The target is the ferrous iron transporter FeoA-like domain-containing protein from a Planctomycetota bacterium; the sequence shown may be only one domain of it.

Target sequence: MSPSEPSLATLALNHRGIVREVVGNGAAADRLRELGLTRGTSVELLRQAPFGGPMIFSLRGYQLCLRPTEAAKVLVGLSTSPQ

The binder is a 66-residue miniprotein.

Starting design: EEEEEEEEEEREYAKRIYRLIKRIIKKIGPKSIRYDPEFNIFVFDKDVSEDIIDKIYKLMAKAAQQ

In silico complex, binder last:
Amino acid sequence: MSPSEPSLATLALNHRGIVREVVGNGAAADRLRELGLTRGTSVELLRQAPFGGPMIFSLRGYQLCLRPTEAAKVLVGLSTSPQ
Amino acid sequence: EEEEEEEEEEREYAKRIYRLIKRIIKKIGPKSIRYDPEFNIFVFDKDVSEDIIDKIYKLMAKAAQQ
Repeated sequence: MSPSEPSLATLALNHRGIVREVVGNGAAADRLRELGLTRGTSVELLRQAPFGGPMIFSLRGYQLCLRPTEAAKVLVGLSTSPQ
Repeated sequence: EEEEEEEEEEREYAKRIYRLIKRIIKKIGPKSIRYDPEFNIFVFDKDVSEDIIDKIYKLMAKAAQQ
């Protein structure tokens, strides 16, 4: 297990990640993909509560509130933005 | 005894917060806010004001705490 894999749960406040994939094949993963968390989607963390509280992300013109356990299922690449 | 009473009050509080969230969604319009209780996922459309999002977020954060 890679303890340092970047995911939506590890984004810093007001930082962006680009979705690489949603891990898992269960209903939770399918739901996250249906919500637009698909490869290539840019996601920004807008709000974060401490100690496992909910996180709010911005993507595709709407906001999505996830708990960190669900956010951890969404792997991201850090944006290195072509300059 | 005190422990049991506190747990019951927290359970009732969580129920009340959940019902309030549902009422807020109903007033604003279900098209703008969607809630998936199975995964505790909220979706806020662009039209939802930051005040409303903040209110729901704080309620959800409180309900999610142990």

No binding was measured for anything described here: structures and outcomes alike are computed predictions.

In the modelled complex, the starting design met the target with two strands, the loops beside them and its second helix. Binder D36 formed a salt bridge with target R31, and F39, in the loop between the strands, lay against target A27, A28 and R31. On strand 2, I41 met L35 and L66, while V43 covered Y62. F42 and F44 paired backbone to backbone with C65 and Q63, and their side chains rested on those same residues. On helix 2, E50 and D54 both formed salt bridges with R47, and E50 also hydrogen-bonded to Q63. Y57 sat among R47, A49, P54 and I56, and M60 touched P54 and C65. The target therefore offered a greasy surface edged with positive charge.

## Variant 1: Y57F

The first variant carried one mutation on helix 2, Y57F. In terms of binding, Y57F was predicted to be an improvement over the starting design, and it was carried forward.

The tyrosine had lain against R47, A49, P54 and I56, and its side chain had hydrogen-bonded to the backbone of Q48 and A49. Phenylalanine gave up those hydrogen bonds but kept all four neighbors and added contact with Q48. A likely reason is that this mostly nonpolar pocket suited a plain aromatic ring, with no polar hydroxyl to bury.

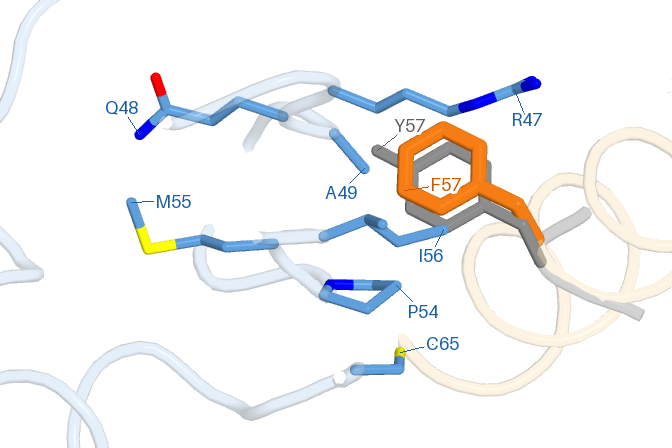
Close-up of Y57F, with the old side chain in gray, the new one in orange, and target residues R47, Q48, A49, P54, M55, I56 and C65 in blue. Each close-up shows one of several predicted models, with close polar atoms joined by dashes; the text follows the consensus of the predictions, so the two can differ.

## Variant 2: E38R + E50Q

Two mutations came next: E38R in the loop before strand 2, and E50Q at the start of helix 2. With both applied to the binder, binding was predicted to go up, and both were kept.

The contacts do not explain this gain. E38 had touched nothing on the target steadily, and R38 brought a positive charge close to the target's own R31, which should repel it. E50 had held a salt bridge with R47 and a hydrogen bond to Q63; neutral Q50 kept only a slight contact with Q63. Neither mutation was tried alone, so neither can be given the credit.

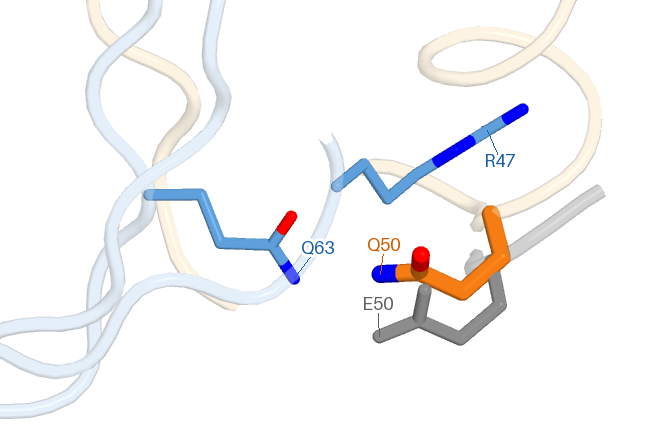
Close-up of E50Q, showing target residues R47 and Q63.

## Variant 3: F42V

This variant changed one residue in the middle of strand 2, F42V. The substitution was predicted to be roughly neutral with respect to affinity for the target, so F42 stayed.

F42 had paired with C65 through its backbone and covered it with its ring. V42 kept the backbone pairing and lost the side-chain contact. The shared strand pairing probably mattered more here than the ring, since a backbone hydrogen bond does not depend on which of these side chains is present.

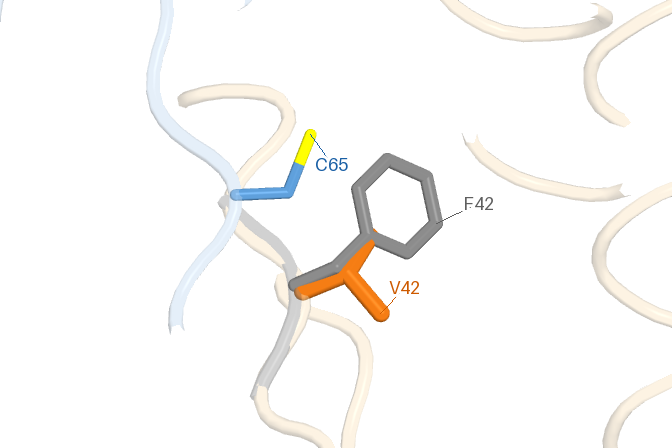
Close-up of F42V, showing target residue C65.

## Variant 4: F39Y + F42N + F57D + A64Y

Four mutations were made together: F39Y in the loop, F42N on strand 2, and F57D and A64Y on helix 2. The combination was likely a far poorer binder than the best design so far, according to the prediction, and it was dropped.

Before the change, F39 lay against A27, A28, R31 and E70; F42 covered C65; F57 filled its pocket of R47, Q48, A49, P54 and I56; and A64 lightly touched F51, G52 and G53. Afterwards the model could not place the binder reliably, so there are no new contacts to read. F57D is a plausible contributor, because it put a charge where a ring had met nonpolar residues, but the four were never separated.

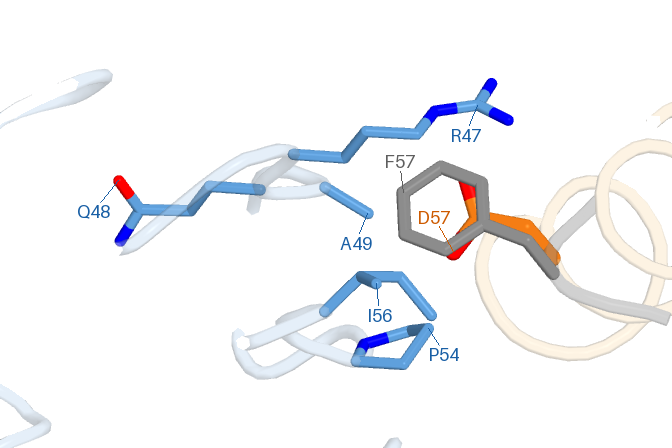
Close-up of F57D, with the variant laid onto the earlier design's pose, showing target residues R47, Q48, A49, P54 and I56.

## Variant 5: A64M

A single mutation near the end of helix 2 followed, A64M. In terms of binding, it was predicted to be an improvement over the best design so far, and it was carried forward.

A64 had made only slight contact with F51, G52 and G53. M64 reached G53, P54 and R67. The likely reason is size: a longer nonpolar side chain covered surface that alanine was too short to reach.

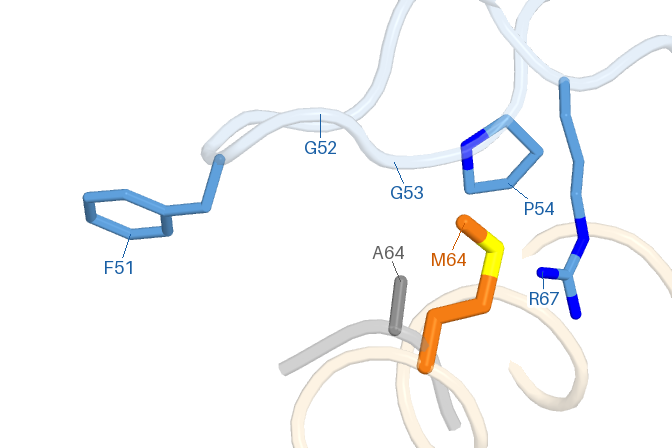
Close-up of A64M, showing target residues F51, G52, G53, P54 and R67.

## Variant 6: R38A + F39Y + V43T + K46E

Four mutations were combined: R38A and F39Y in one loop, V43T on strand 2, and K46E in the loop after it. With all four applied, binding was predicted to go down, and none was kept.

R38A removed the positive charge near R31. Y39 still met A28, gained contact with R31 and hydrogen-bonded to the backbone of A28, though it lost A27. E46 rested more firmly on G61 than K46 had. The clearest loss was at V43, which had touched L35, Y62 and L64; T43 kept only L64. Threonine's added polarity may have suited that greasy patch poorly, but the mixture does not prove it.

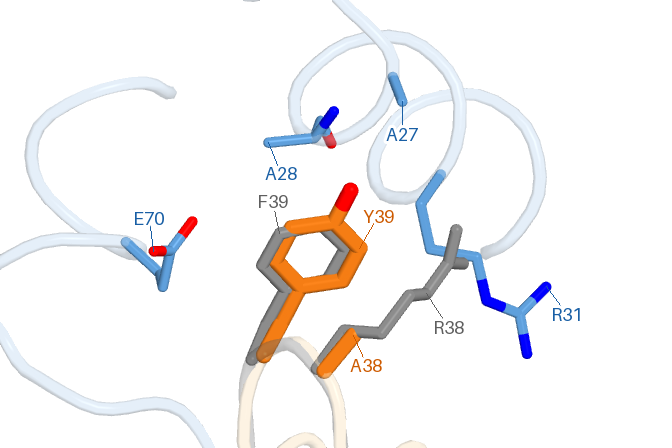
Close-up of F39Y and R38A, showing target residues A27, A28, R31 and E70.

## Variant 7: E4D

This variant changed one residue in helix 1, E4D. The substitution was predicted to be about neutral with respect to affinity for the target, and it was not adopted.

Neither E4 nor D4 made steady contact with the target, and both carry a negative charge. V43 lost its contact with L64 in the new model, without a matching change in the predicted outcome. A like-for-like swap away from the interface would be expected to do little.

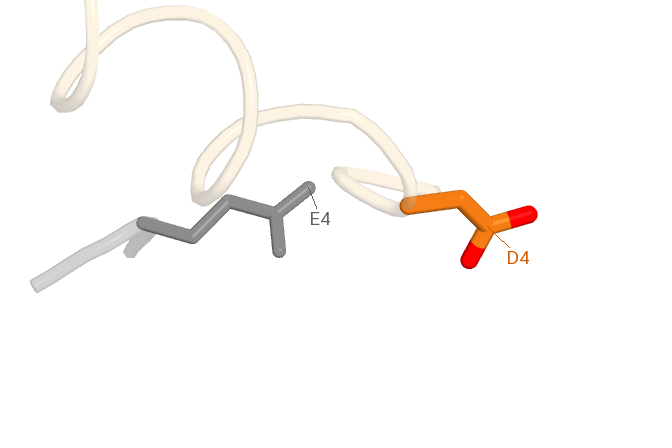
Close-up of E4D, with the old binder laid onto the new pose; no target residue is close enough to be drawn.

## Variant 8: S49P

Here the mutation was S49P, in the loop just before helix 2. The variant was likely about on par with the best design so far, by prediction, and S49 stayed.

Neither serine nor proline touched the target steadily, and no other contact changed. Any effect would have had to come through the binder's own fold, and none showed in the prediction.

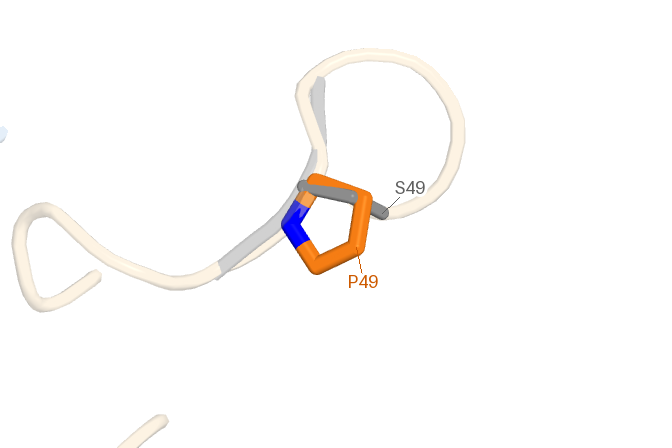
Close-up of S49P; no target residue is close enough to be drawn.

## Variant 9: F42V + Q65K

F42V returned, now joined by Q65K near the end of helix 2. In terms of binding, the pair was predicted to be a step backward from the best design so far, and it was set aside.

V42 again kept the backbone pairing with C65 and lost the side-chain contact. Q65 had brushed P50 and F51; K65 had no steady contact. F42V alone had been roughly neutral, which casts some suspicion on Q65K. That earlier test, however, was made before M64 was in place, so the comparison is not clean.

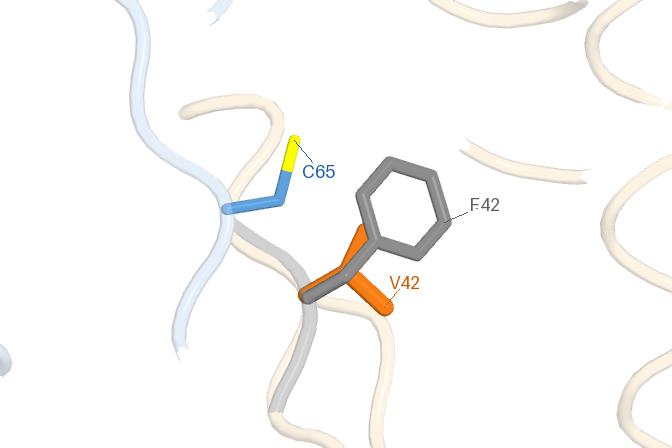
Close-up of F42V, showing target residue C65.

## Variant 10: N40L + D47S

This variant joined N40L, on strand 2, with D47S, in the loop that follows. With both applied, binding was predicted to stay about flat, and neither was adopted.

N40 had only grazed C65 and R67, whereas L40 settled against R67. Position 47 made no steady contact before or after, and M60 gained contact with C65. Leucine could plausibly cover the nonpolar part of the arginine side chain, yet the added contacts brought no clear predicted gain.

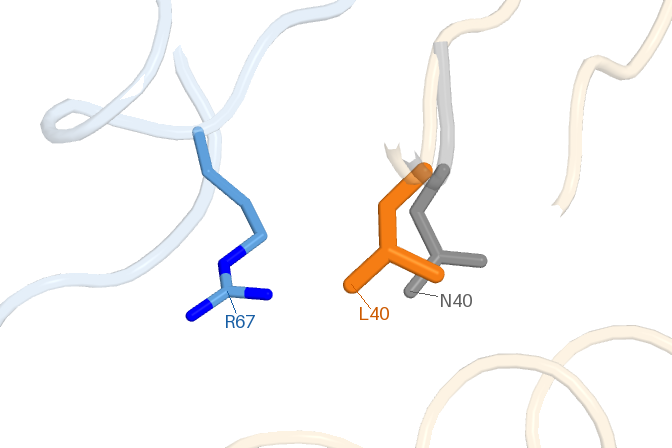
Close-up of N40L, showing target residue R67.

## Variant 11: A61I

One mutation was made on the target-facing side of helix 2, A61I. The substitution was predicted to reduce affinity for the target, so A61 was retained.

A61 had rested on P54. I61 touched A49 instead, and M64 lost its own contact with P54, although M60 gained C65. The bulkier side chain probably crowded a tight spot and disturbed its neighbors.

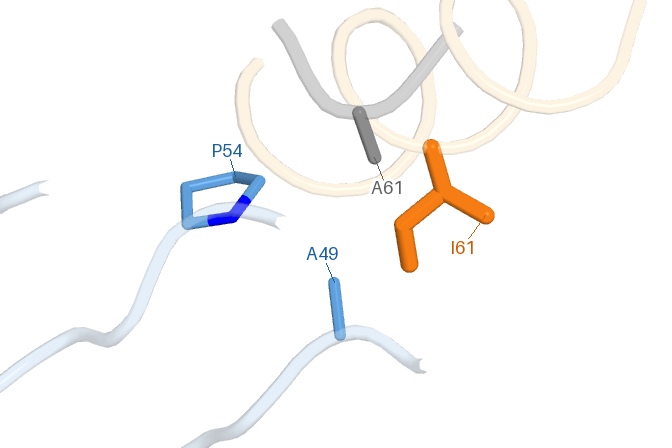
Close-up of A61I, showing target residues A49 and P54.

## Variant 12: A61V

The same position was tested with a smaller branched residue, A61V. The variant was likely a poorer binder than the best design so far, by prediction, and A61 stayed again.

V61 kept the contact with P54, D54 added contact with R47, and M60 gained C65. M64, however, lost R67. Size is again the likeliest reason: even valine may have been too large here.

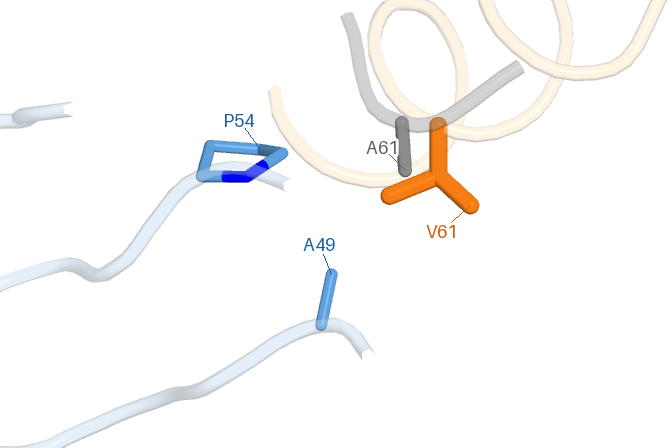
Close-up of A61V, showing target residues A49 and P54.

## Variant 13: R38S + F39I + F42L + D54E

Four mutations came together: R38S and F39I in the loop, F42L on strand 2 and D54E on helix 2. In terms of binding, the combination was predicted to be a large step backward from the best design so far, and it was dropped.

The contacts do not account for so large a drop. S38 removed the charge near R31; I39 exchanged A27 for R31 and kept A28; E54 held the salt bridge with R47. I41 gained L32 and M60 gained C65. L42 kept its backbone pairing but lost side-chain contact with C65, a loss F42V had shown at no clear predicted cost. Replacing the ring at 39 may have hurt, but this variant cannot isolate it.

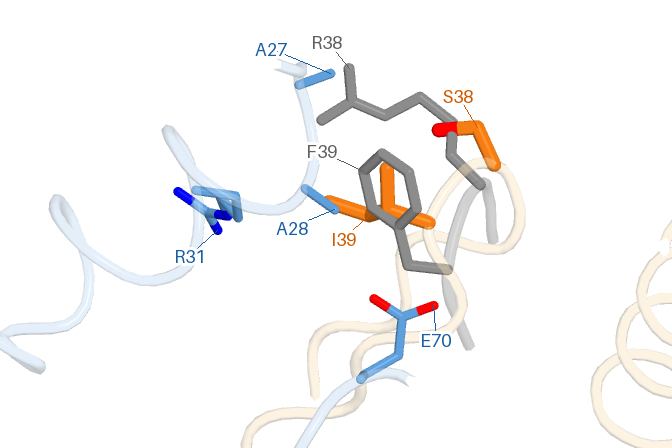
Close-up of F39I and R38S, showing target residues A27, A28, R31 and E70.

## Variant 14: Y18K + R38K + F39K + F57H

This set comprised Y18K in helix 1, R38K and F39K in the loop, and F57H on helix 2. With all four applied, binding was predicted to go down sharply, and none was kept.

The model again found no reliable placement, so only the old contacts can be discussed. Y18 had none that were steady, and R38K merely exchanged one positive charge for another. F39 had lain on A27 and A28, and F57 in its pocket of R47, Q48, A49, P54, M55 and I56. Both lost a nonpolar ring to a more polar group, a likely but unseparated cause.

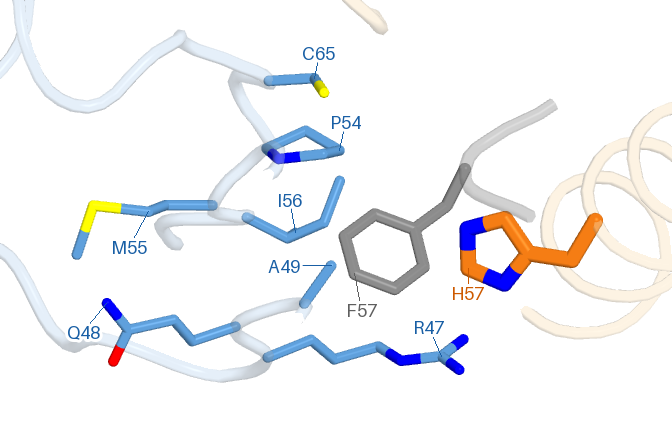
Close-up of F57H, with the variant laid onto the earlier design's pose, showing target residues R47, Q48, A49, P54, M55, I56 and C65.

## Variant 15: I41V + Q65K

Two mutations were paired: I41V on strand 2 and Q65K on helix 2. Together they were predicted to reduce affinity for the target, and the best design so far stood.

I41 had covered L35 and L66; the shorter V41 reached only L66. V43 also lost Y62, and K65 lost the faint contact Q65 had made with P50 and F51. Less greasy coverage is a reasonable explanation, but Q65K was present in both variants that paired it with a strand mutation, and both fell.

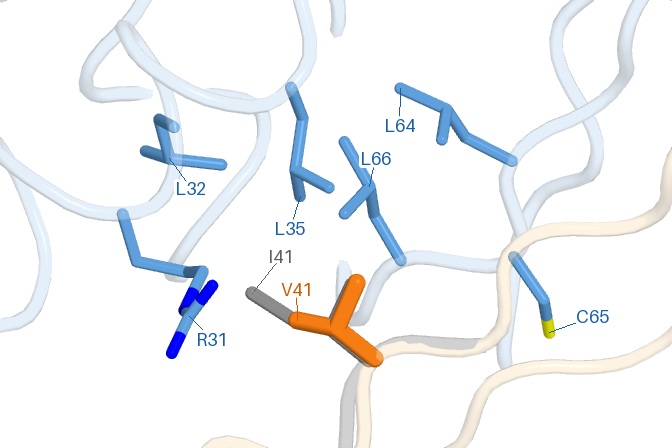
Close-up of I41V, showing target residues R31, L32, L35, L64, C65 and L66.

## Variant 16: F39V

This time position 39 was changed alone, F39V. The variant was likely a poorer binder than the best design so far, by prediction, and F39 was kept.

V39 lost A27, held A28 and gained R31. Elsewhere D36 added contact with R31, I41 with L32 and M60 with C65, while R38 moved out of R31's neighborhood. More contacts did not mean a better prediction. Perhaps the small side chain could not replace the broad nonpolar face of phenylalanine beside the two alanines.

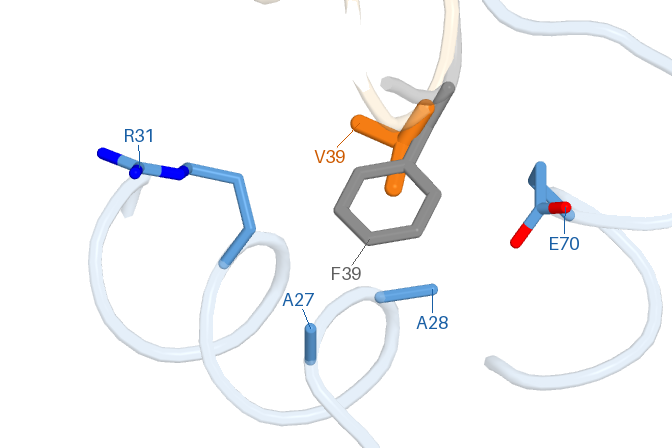
Close-up of F39V, showing target residues A27, A28, R31 and E70.

## Variant 17: E2P + K27E + N40L + K46P

Four mutations were combined: E2P and K27E in helix 1, N40L on strand 2, and K46P in the loop after it. In terms of binding, the set was predicted to be an improvement over the best design so far, and all four were carried forward.

Positions 2 and 27 made no steady contact before or after. L40 lay against R67, where N40 had only grazed C65 and R67. P46 kept the same faint contact with G61 as K46, and V43 lost L64. The new leucine contact is the only visible gain, but N40L had been about neutral alongside D47S, so the source of the improvement remains open.

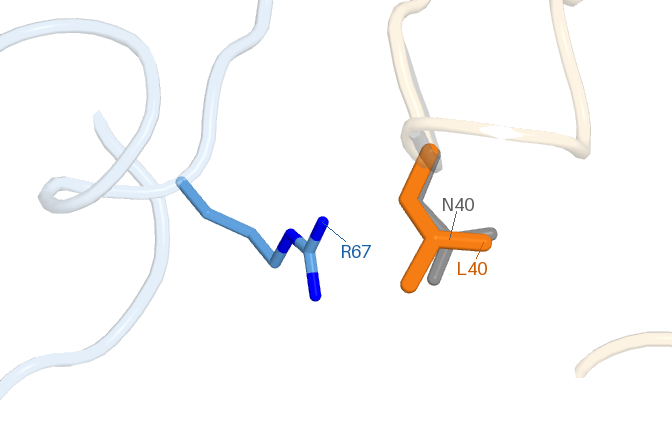
Close-up of N40L, showing target residue R67.

## The final design

The last variant was the overall best, predicted to be far better than the starting design. It carried E2P, K27E, E38R, N40L, K46P, E50Q, Y57F and A64M.

Final design: EPEEEEEEEEREYAKRIYRLIKRIIKEIGPKSIRYDPRFLIFVFDPDVSQDIIDKIFKLMAKAMQQ

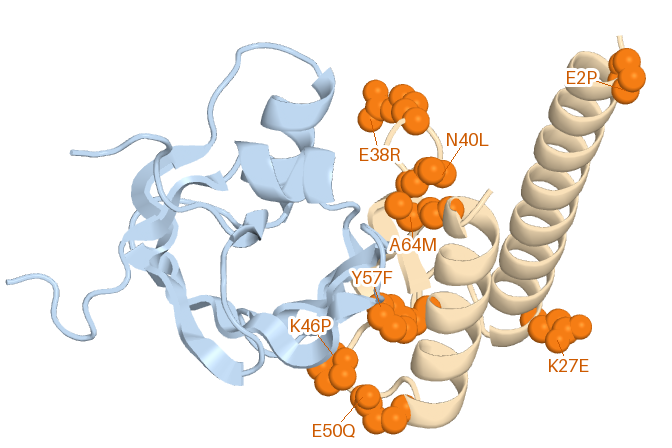
The whole final complex, with the target in pale blue, the binder in pale orange, and the side chains that differ from the start as orange spheres.

## What this target wants from a binder

The predictions favored a nonpolar aromatic ring at position 57, set among R47, Q48, A49, P54, M55 and I56. Phenylalanine beat tyrosine directly; aspartate and histidine appeared only in groups that fell far behind. Phenylalanine was also favored at 39, beside A27 and A28. Valine alone did worse there, and tyrosine, isoleucine and lysine appeared only in losing combinations.

Along helix 2, size had to match position. A small alanine was favored at 61, against P54, while a long methionine was favored at 64, reaching G53, P54 and R67.

On strand 2, the backbone pairing of 42 with C65 and of 44 with Q63 ran through the final model. The side chain at 42 tolerated valine when tested alone. Greasy residues at 41 and 43 covered L35, L66 and Y62, and their replacements lost contacts, though only in mixed variants. Leucine at 40 was compatible with R67, but its own benefit was unproven.

For charge, the final model kept D36 against R31 and D54 against R47. E50's additional salt bridge proved dispensable in combination with E38R, whose benefit the contacts did not explain.

The predictions therefore advise against bulk at 61 and a smaller side chain at 39, and urge caution with polar or charged groups at 39 and 57 and with lysine at 65. They also warn against counting contacts alone: several variants gained some and still fell.